Designing a minibinder against a CdiA toxin EC869-like domain

The target is a CdiA toxin EC869-like domain-containing protein from Micromonosporaceae, and the sequence used may be just one domain of it.

Target sequence: MDEMGLKGMPAPNNPTIDAFDPVTGTATSIKTKALHEGFYNGKALQTELRRDVRKLERYEGKTFGDAVINKDDIRHRQLIVGIPSGTVSNEQYAAMVDGYRYGLKRQVDVIYVIVK

Starting binder, 67 residues: DEEYFFAKSLLEYWKSLTDKEDKIDAAKMLINLLNYLKKYYYDKLPKTIRKKIKEAKKELKEYLKAQ

Here is the predicted structure of the unmutated complex.
């Protein structure tokens, strides 16, 4: 959480988000993409990124354990995508730009970070 | 430093783009990545790399301002 600049409470029992910050109303989903595995061409990456954006766009909160997140509490949606270090093709870069653009149109802030 | 090399290759990709909408979106995306590197890795980066990050962000922001 702190290593990626995330604020808020972890949401371990929520299948759609990984963290929620009640001060800013930010719902965060974290995904790691294994870009260097053989099936991750540009189109596959684009499809997966768009799917991740849609899932977060459509998240309306849930009650889980002692925590409740109401739809009206969600003011910002953030998708953090972990990219492993190494060579990335132009097709994969284009997919990342597409995912960012797709997110902008749907009020989802897509952020790419490097993971080891 | 692997994080910097990834950002550098993405900057080179951005410079190769000719489509205005693609270039705008890629510039915004790259600024976010460079902000992340600054926030979490700045103290661990050589001064020359830190200067290059600052210069790259300035170039991207000036590009966006001109659009």
């Amino acid at each position: 959480m702190d290593e990626m600049g995330l604020k808020g409470m972890p949401a371990p029992n929520n299948p759609t988000i990984d963290a929620f910050d009640p001060v800013t109303g930010t719902a965060t989903s974290i995904k790691t993409k294994a870009l260097h595995e053989g099936f991750y061409n540009g189109k596959a990456l684009q499809t997966e990124l768009r799917r991740d954006v849609r899932k977060l766009e459509r998240y309306e909160g849930k009650t889980f354990g002692d925590a409740v997140i109401n739809k009206d509490d969600i003011r910002h949606r953030q998708l953090i995508v972990g990219i492993p270090s190494g060579t990335v093709s132009n097709e994969q870069y284009a997919a990342m730009v597409d995912g960012y653009r797709y997110g902008l149109k749907r009020q989802v802030d897509v952020i790419y970070v490097i993971v080891k | 430093d692997e994080e910097y090399f990834f950002a550098k290759s993405l900057l080179e990709y951005w410079k190769s783009l000719t489509d205005k909408e693609d270039k705008i979106d890629a510039a915004k995306m790259l600024i976010n990545l460079l902000n992340y590197l600054k926030k979490y890795y700045y103290d661990k980066l050589p001064k020359t790399i830190r200067k290059k990050i600052k210069e790259a962000k300035k170039e991207l922001k000036e590009y966006l301002k001109a659009q």

The site on the target combines a helix face running from Asn90 to Arg101, a neighbouring strand from Asp109 to Ile114, and Glu3, Met4 and Gly5 near the N terminus. The binder meets it with its first two helices, and every replacement is made in the binder. All structures and binding effects described here are computed predictions, not measurements.

Trial 1. The model suggests that Leu33 to Gln leaves affinity for the target much higher than before. Leu33, in the binder's second helix, only grazes the target's Tyr112. Gln33 lies against Ile111 and Tyr112 and hydrogen bonds to the Tyr112 backbone. An amide can pair with exposed backbone along a strand, which leucine cannot do, and this probably explains the gain. The binder's Glu2 and Asn32 also gain contacts, while its Lys28 loses one. Gln33 is carried forward.

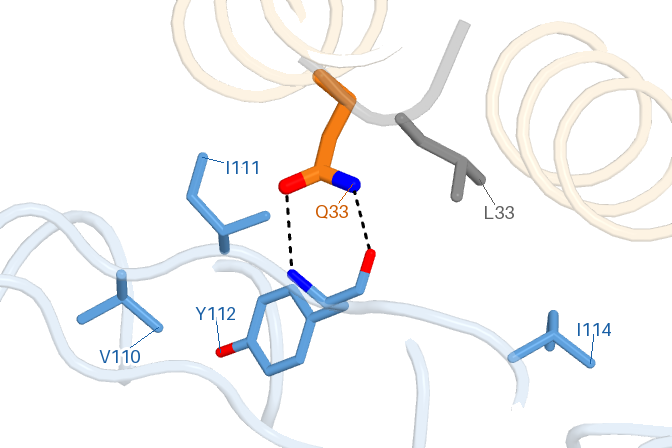
Leu33 to Gln beside the target's Ile111 and Tyr112, with the old side chain gray, the new one orange and target residues blue. Only one of the repeated predictions is pictured each time, with dashes for its possible hydrogen bonds; some don't hold up in repeat predictions, and the text doesn't count them.

Trial 2. Once Glu3 to Ser, Leu10 to Ile, Lys28 to Arg and Tyr36 to Leu are in the sequence, predicted affinity is much lower. The binder can no longer be placed reliably. Tyr36 has the most to lose: it hydrogen bonds to the backbone of the target's Met4 and rests against Ile111 and Val113, and leucine lacks both its hydroxyl and its ring. Any of the four replacements could contribute, however, and none is kept.

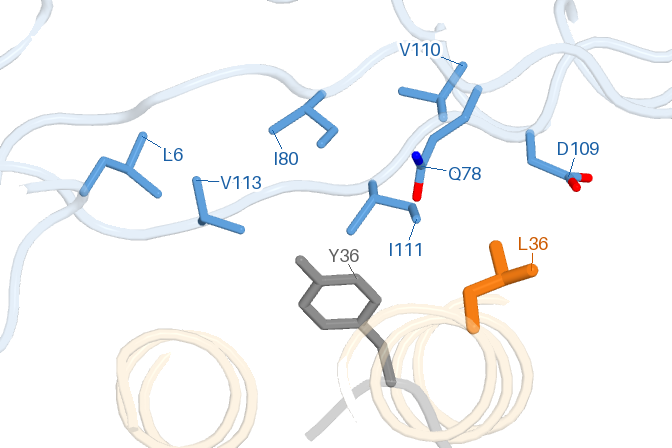
Tyr36 to Leu, with the target's Ile80, Ile111 and Val113.

Trial 3. With Asn32 to Val, the binder is predicted to underperform the best design so far. Asn32 touches the target's Tyr100 and hydrogen bonds to Asp109. Valine keeps the ring contact but has no polar group to offer the carboxylate, so the lost bond is the likely cost. Asn32 stays.

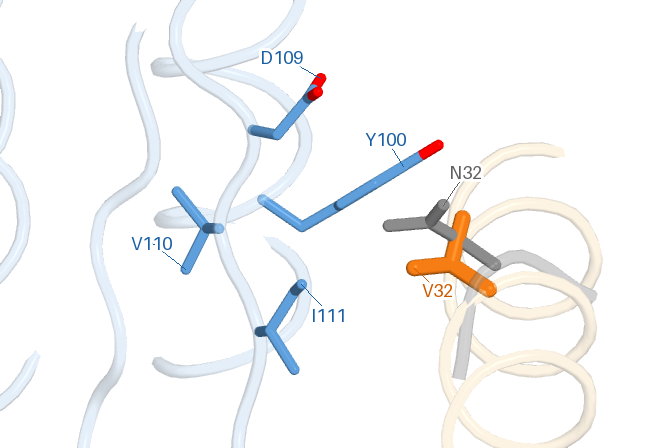
Asn32 to Val, with the target's Tyr100 and Asp109.

Trial 4. The model suggests that Met29 to Tyr leaves affinity far lower than before. Met29 sits among the target's Val97, Tyr100 and Tyr112, where helix meets strand, and with tyrosine no dependable binding arrangement emerges. A flexible methionine can follow the shape of this hydrophobic hollow, whereas a rigid ring is probably too bulky. Met29 stays.

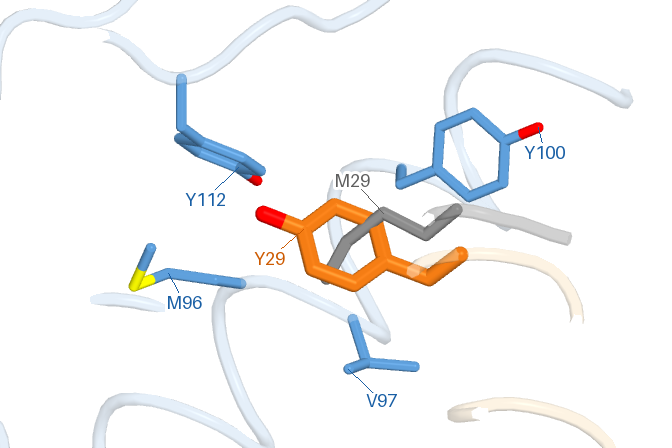
Met29 to Tyr among the target's Met96, Val97, Tyr100 and Tyr112.

Trial 5. With Ser9 to Tyr and Asp25 to Gln in place, expected affinity is lower. Ser9 only brushes the target's Tyr93, while Tyr9 reaches Thr87 and Val88 and hydrogen bonds to the Val88 backbone. Gln25 still touches the target's Arg101 but, being neutral, gives up the salt bridge made by Asp25. The lost charge pair may outweigh the new contacts, or the tyrosine may itself be a burden. Both are dropped.

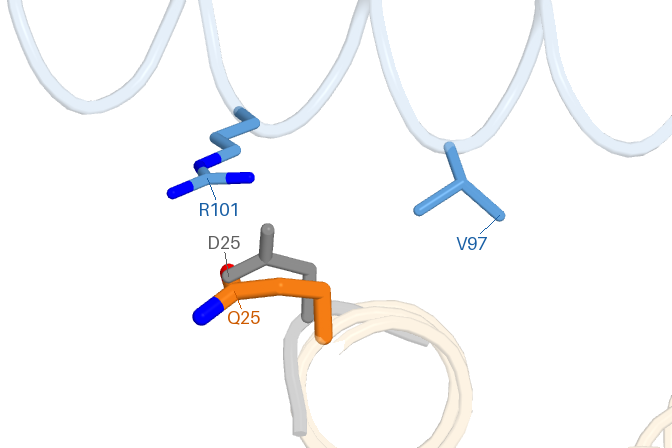
Asp25 to Gln, with the target's Val97 and Arg101.

Trial 6. Carrying Glu2 to Lys, Glu3 to Ile, Asp25 to Ser and Asn32 to Gln, the binder is predicted to fall short of the best design so far. Lys2 and Ile3 make no lasting contact, leaving the target's Ile114 less covered, and Ser25 cannot form the salt bridge to Arg101. Gln32 preserves the hydrogen bond to Asp109 and adds contact with Ile111, so the losses at the other positions seem the likelier cause. None is kept.

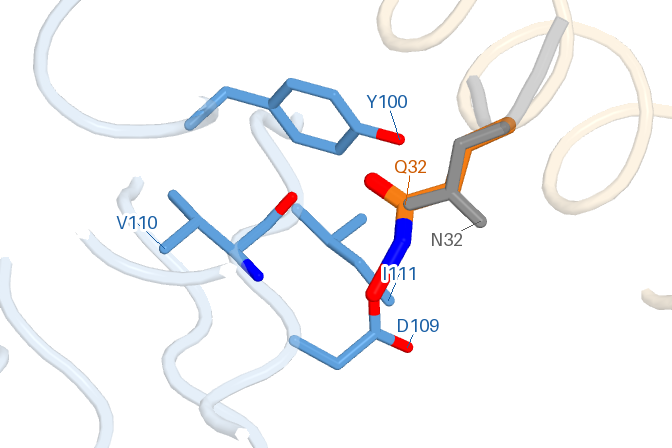
Asn32 to Gln, with the target's Tyr100, Asp109 and Ile111.

Trial 7. The model suggests that Glu2 to Pro and Glu3 to Gln leave affinity higher than before. Pro2 rests against the target's Ile114 as Glu2 does, and proline is generally comfortable at the start of a helix. Where Glu3 only skims the strand, Gln3 settles against Val113 and Ile114 and hydrogen bonds to the Ile114 backbone. Neutral residues may suit this hydrophobic strand end better than two carboxylates, though their shares of the gain cannot be separated. Both are carried forward.

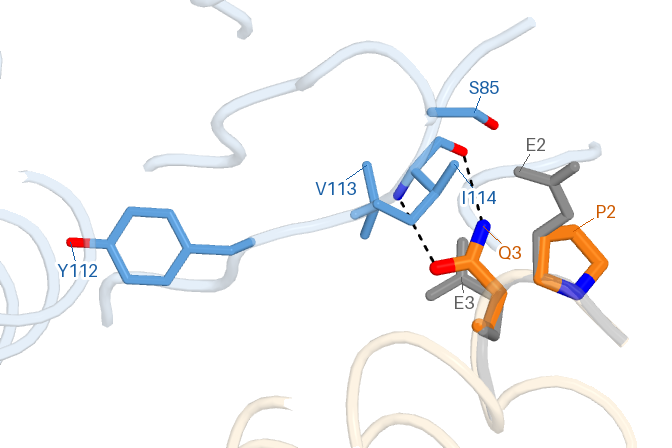
Glu2 to Pro and Glu3 to Gln, with the target's Val113 and Ile114.

Trial 8. Once Pro2 to Gln, Phe6 to Ser, Met29 to Gln and Tyr36 to Phe are introduced, predicted affinity is much lower. The binder sits differently on the target. Position 6 moves from the target's Ile83, Tyr112 and Ile114 to Tyr100 and Val110, Gln29 shifts to Tyr93 and Ala94, and Phe36 lands by Arg101 and Leu104, far from Met4. Making the hydrophobic residues at 6 and 29 polar plausibly removes what holds the original arrangement. All four are discarded.

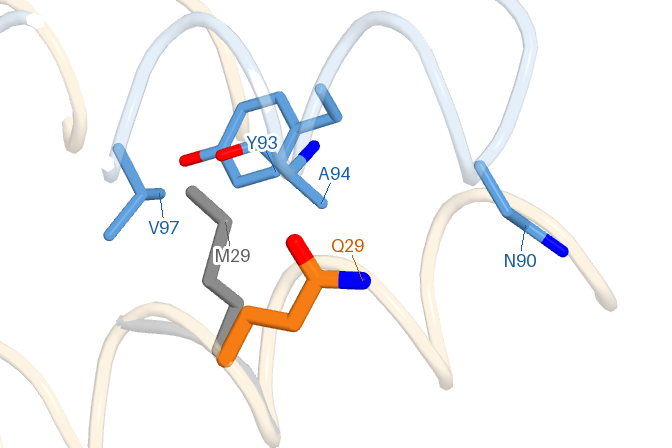
Met29 to Gln, with the old binder laid onto the new pose, beside the target's Tyr93, Ala94 and Val97.

Trial 9. With Phe6 to Leu and Lys28 to Ala, the binder is predicted to perform about like the best design so far. Leu6 keeps the target's Tyr112 and Ile114 and trades Ile83 for Val113, which suggests that this spot does not require a ring. Position 28 only grazes the target's Tyr100 either way, and the binder's Gln33 loses touch with Ile111. Neither replacement is adopted here.

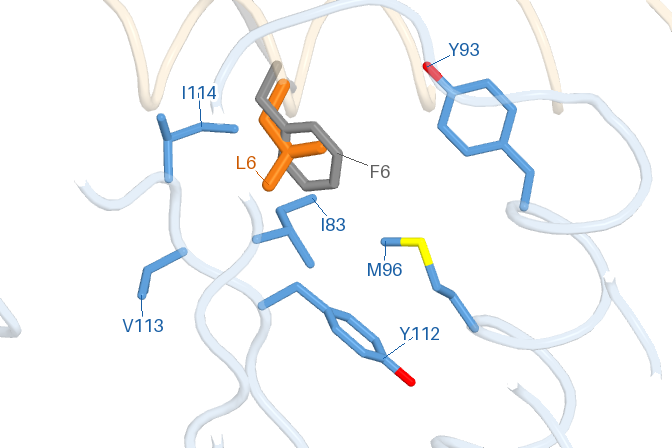
Phe6 to Leu, with the target's Ile83, Tyr112, Val113 and Ile114.

Trial 10. The model suggests that Gln3 to Gly and Asp25 to Tyr leave affinity roughly where it was. Gly3 loses the strand contacts and the hydrogen bond, and Tyr25 lies against the target's Arg101 without a salt bridge. However, the binder's Glu21 now pairs with Arg101, and its Phe6 and Met29 both reach the target's Met96. These gains may offset the losses, so neither Gln3 nor Asp25 appears indispensable. Both nevertheless stay.

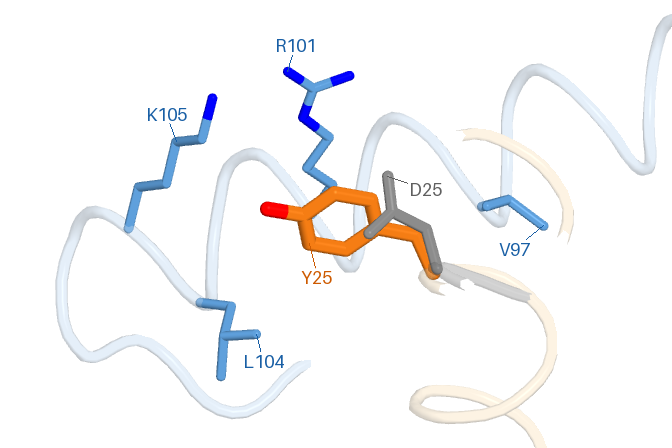
Asp25 to Tyr, with the target's Val97, Arg101 and Leu104.

Trial 11. Once Tyr40 to Phe is in the sequence, expected affinity is essentially unchanged. Both rings rest against the target's Gly5, so the hydroxyl seems to add little. Tyr40 remains.

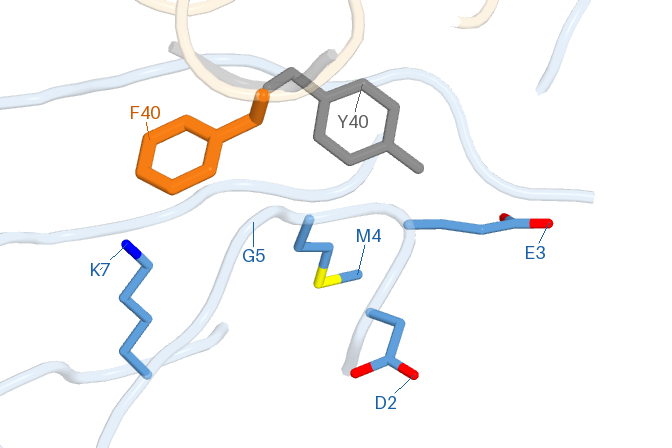
Tyr40 to Phe, with the target's Glu3, Met4 and Gly5.

Trial 12. With Ser9 to Trp and Gln33 to Trp, the binder is predicted to do far worse than the best design so far. No trustworthy complex is obtained. Trp33 removes the amide that bonds to the target's Tyr112 backbone and puts a large ring against the strand, while Trp9 replaces a small residue beside Tyr93. Either could crowd the interface, and neither is kept.

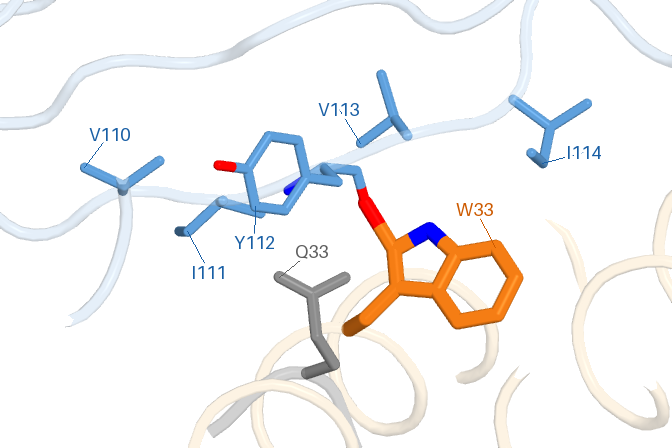
Gln33 to Trp, with the target's Ile111, Tyr112 and Val113.

Trial 13. The model suggests that Ser9 to Ala, Tyr13 to Phe, Met29 to Phe and Gln33 to Met leave affinity far lower than before. The binder's placement becomes uncertain. Phe29 puts a ring where tyrosine fared badly, and Met33 cannot reproduce the hydrogen bond to the target's Tyr112. These look more disruptive than removing hydroxyls at 9 and 13, near the target's Tyr93, but that is an inference. All are dropped.

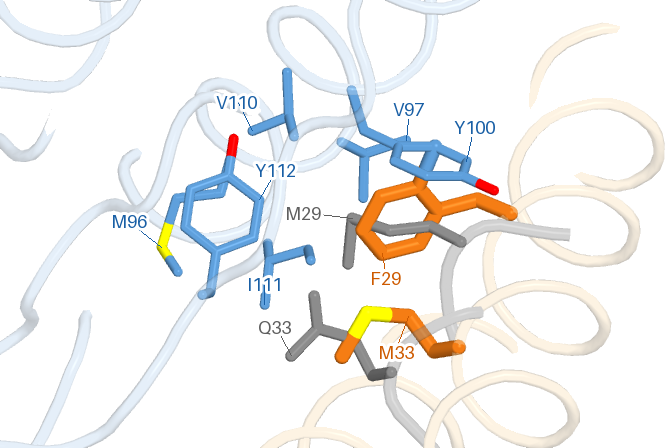
Met29 to Phe and Gln33 to Met, with the target's Val97, Tyr100, Ile111 and Tyr112.

Trial 14. With Gln3 to Asn, Ser9 to Gly, Asp22 to Ala and Lys52 to Glu in place, predicted affinity is about the same. The shorter amide of Asn3 still bonds to the target's Ile114 backbone, though it no longer reaches Val113. Gly9 brushes Tyr93 as serine does, Ala22 gives up only a faint contact with Arg101, and position 52 has no steady partner. The binder's Phe6 gains contact with the target's Val88, Tyr93 and Met96, while Gln33 loses Ile111. Nothing is carried forward.

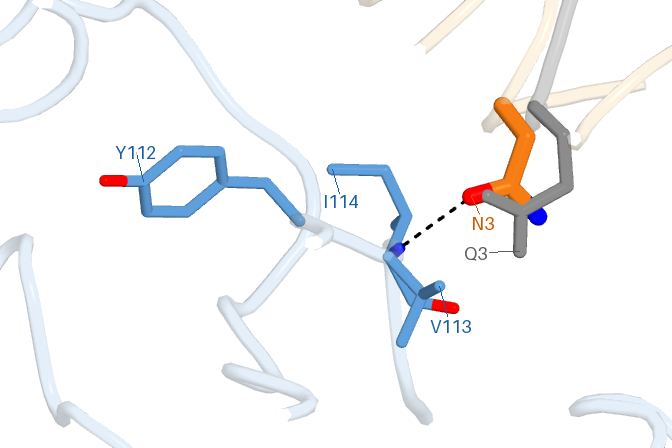
Gln3 to Asn, with the target's Val113 and Ile114.

Trial 15. With Phe6 to Leu, Ser9 to Gly, Leu10 to Met and Tyr40 to Asn, the binder is predicted to outperform the best design so far. Leu10 touches only the target's Tyr93, while the longer Met10 spans Tyr93 and Tyr112. Leu6 lies along Tyr112, Val113 and Ile114, and the binder's Tyr13 gains Ala94. Gly9 stays lightly against Tyr93, and Asn40 only skims the target's Met4 and Gly5. Leu6 and Gly9 each appeared in trials with no net change, so Met10 is a plausible contributor, but Asn40 or the combination may matter as much. All four are carried forward.

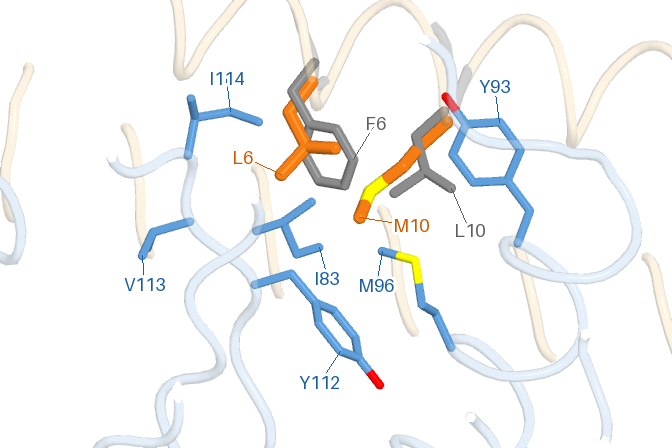
Phe6 to Leu and Leu10 to Met, with the target's Tyr93, Tyr112, Val113 and Ile114.

Trial 16. The model suggests that Ile53 to Leu leaves affinity about where it was. Position 53 is in the binder's third helix, and neither residue has a lasting contact with the target. The binder's Lys28 gains contact with the target's Tyr100, to no evident benefit. Ile53 stays.

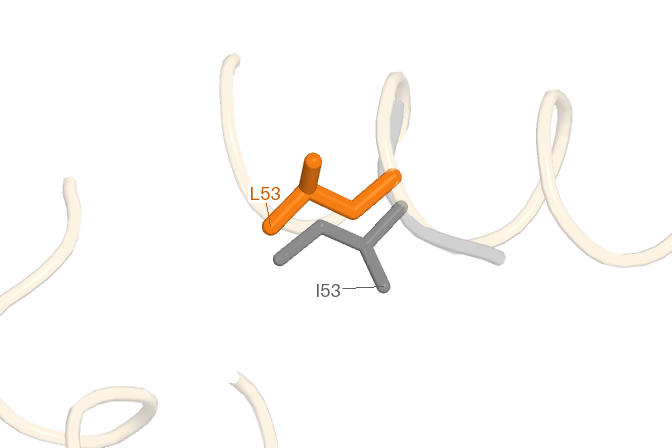
Ile53 to Leu, with no target residue close enough to be drawn.

The best design overall comes from trial 15 and differs from the start by Pro2, Gln3, Leu6, Gly9, Met10, Gln33 and Asn40. It is predicted to bind far better than the starting binder, and its interface is modelled with confidence.

Final sequence: DPQYFLAKGMLEYWKSLTDKEDKIDAAKMLINQLNYLKKNYYDKLPKTIRKKIKEAKKELKEYLKAQ

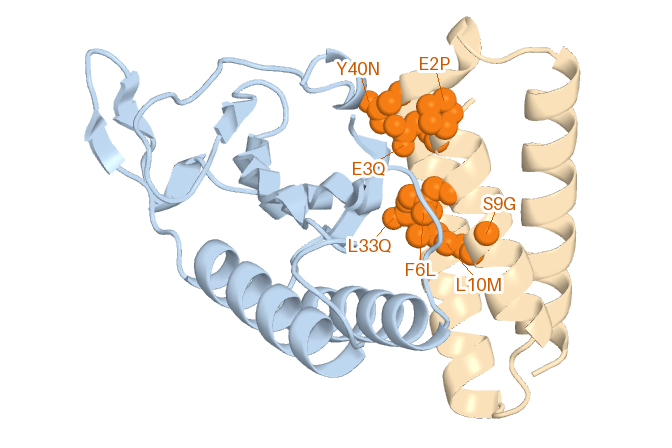
The whole final complex, with the target pale blue, the binder pale orange and the side chains that differ from the start as orange spheres.

The predictions favor a binder that covers the hydrophobic surface between the target's helix and strand while hydrogen bonding along that strand. The clearest preferences are Gln33 for the target's Tyr112 backbone, a flexible Met29 among Val97, Tyr100 and Tyr112, and an amide at 32 for Asp109. Hydrophobic residues at binder positions 6 and 10 cover the target's Tyr93 and Tyr112 to Ile114, with Pro2 and Gln3 at the strand's end. The binder's Tyr13 and Ala26 lie on the target's helix, and its Tyr36 and Tyr41 bond to backbone near the target's N terminus. An acidic partner for the target's Arg101 appears useful, whether from binder position 25 or 21.

The predictions disfavor tyrosine at binder position 29 and valine at 32. On weaker evidence, from combined replacements, they also argue against phenylalanine at 29, large rings at 9, serine at 6, and giving up Gln33 or Tyr36. Binder positions 22, 28, 40, 52 and 53 appear more forgiving.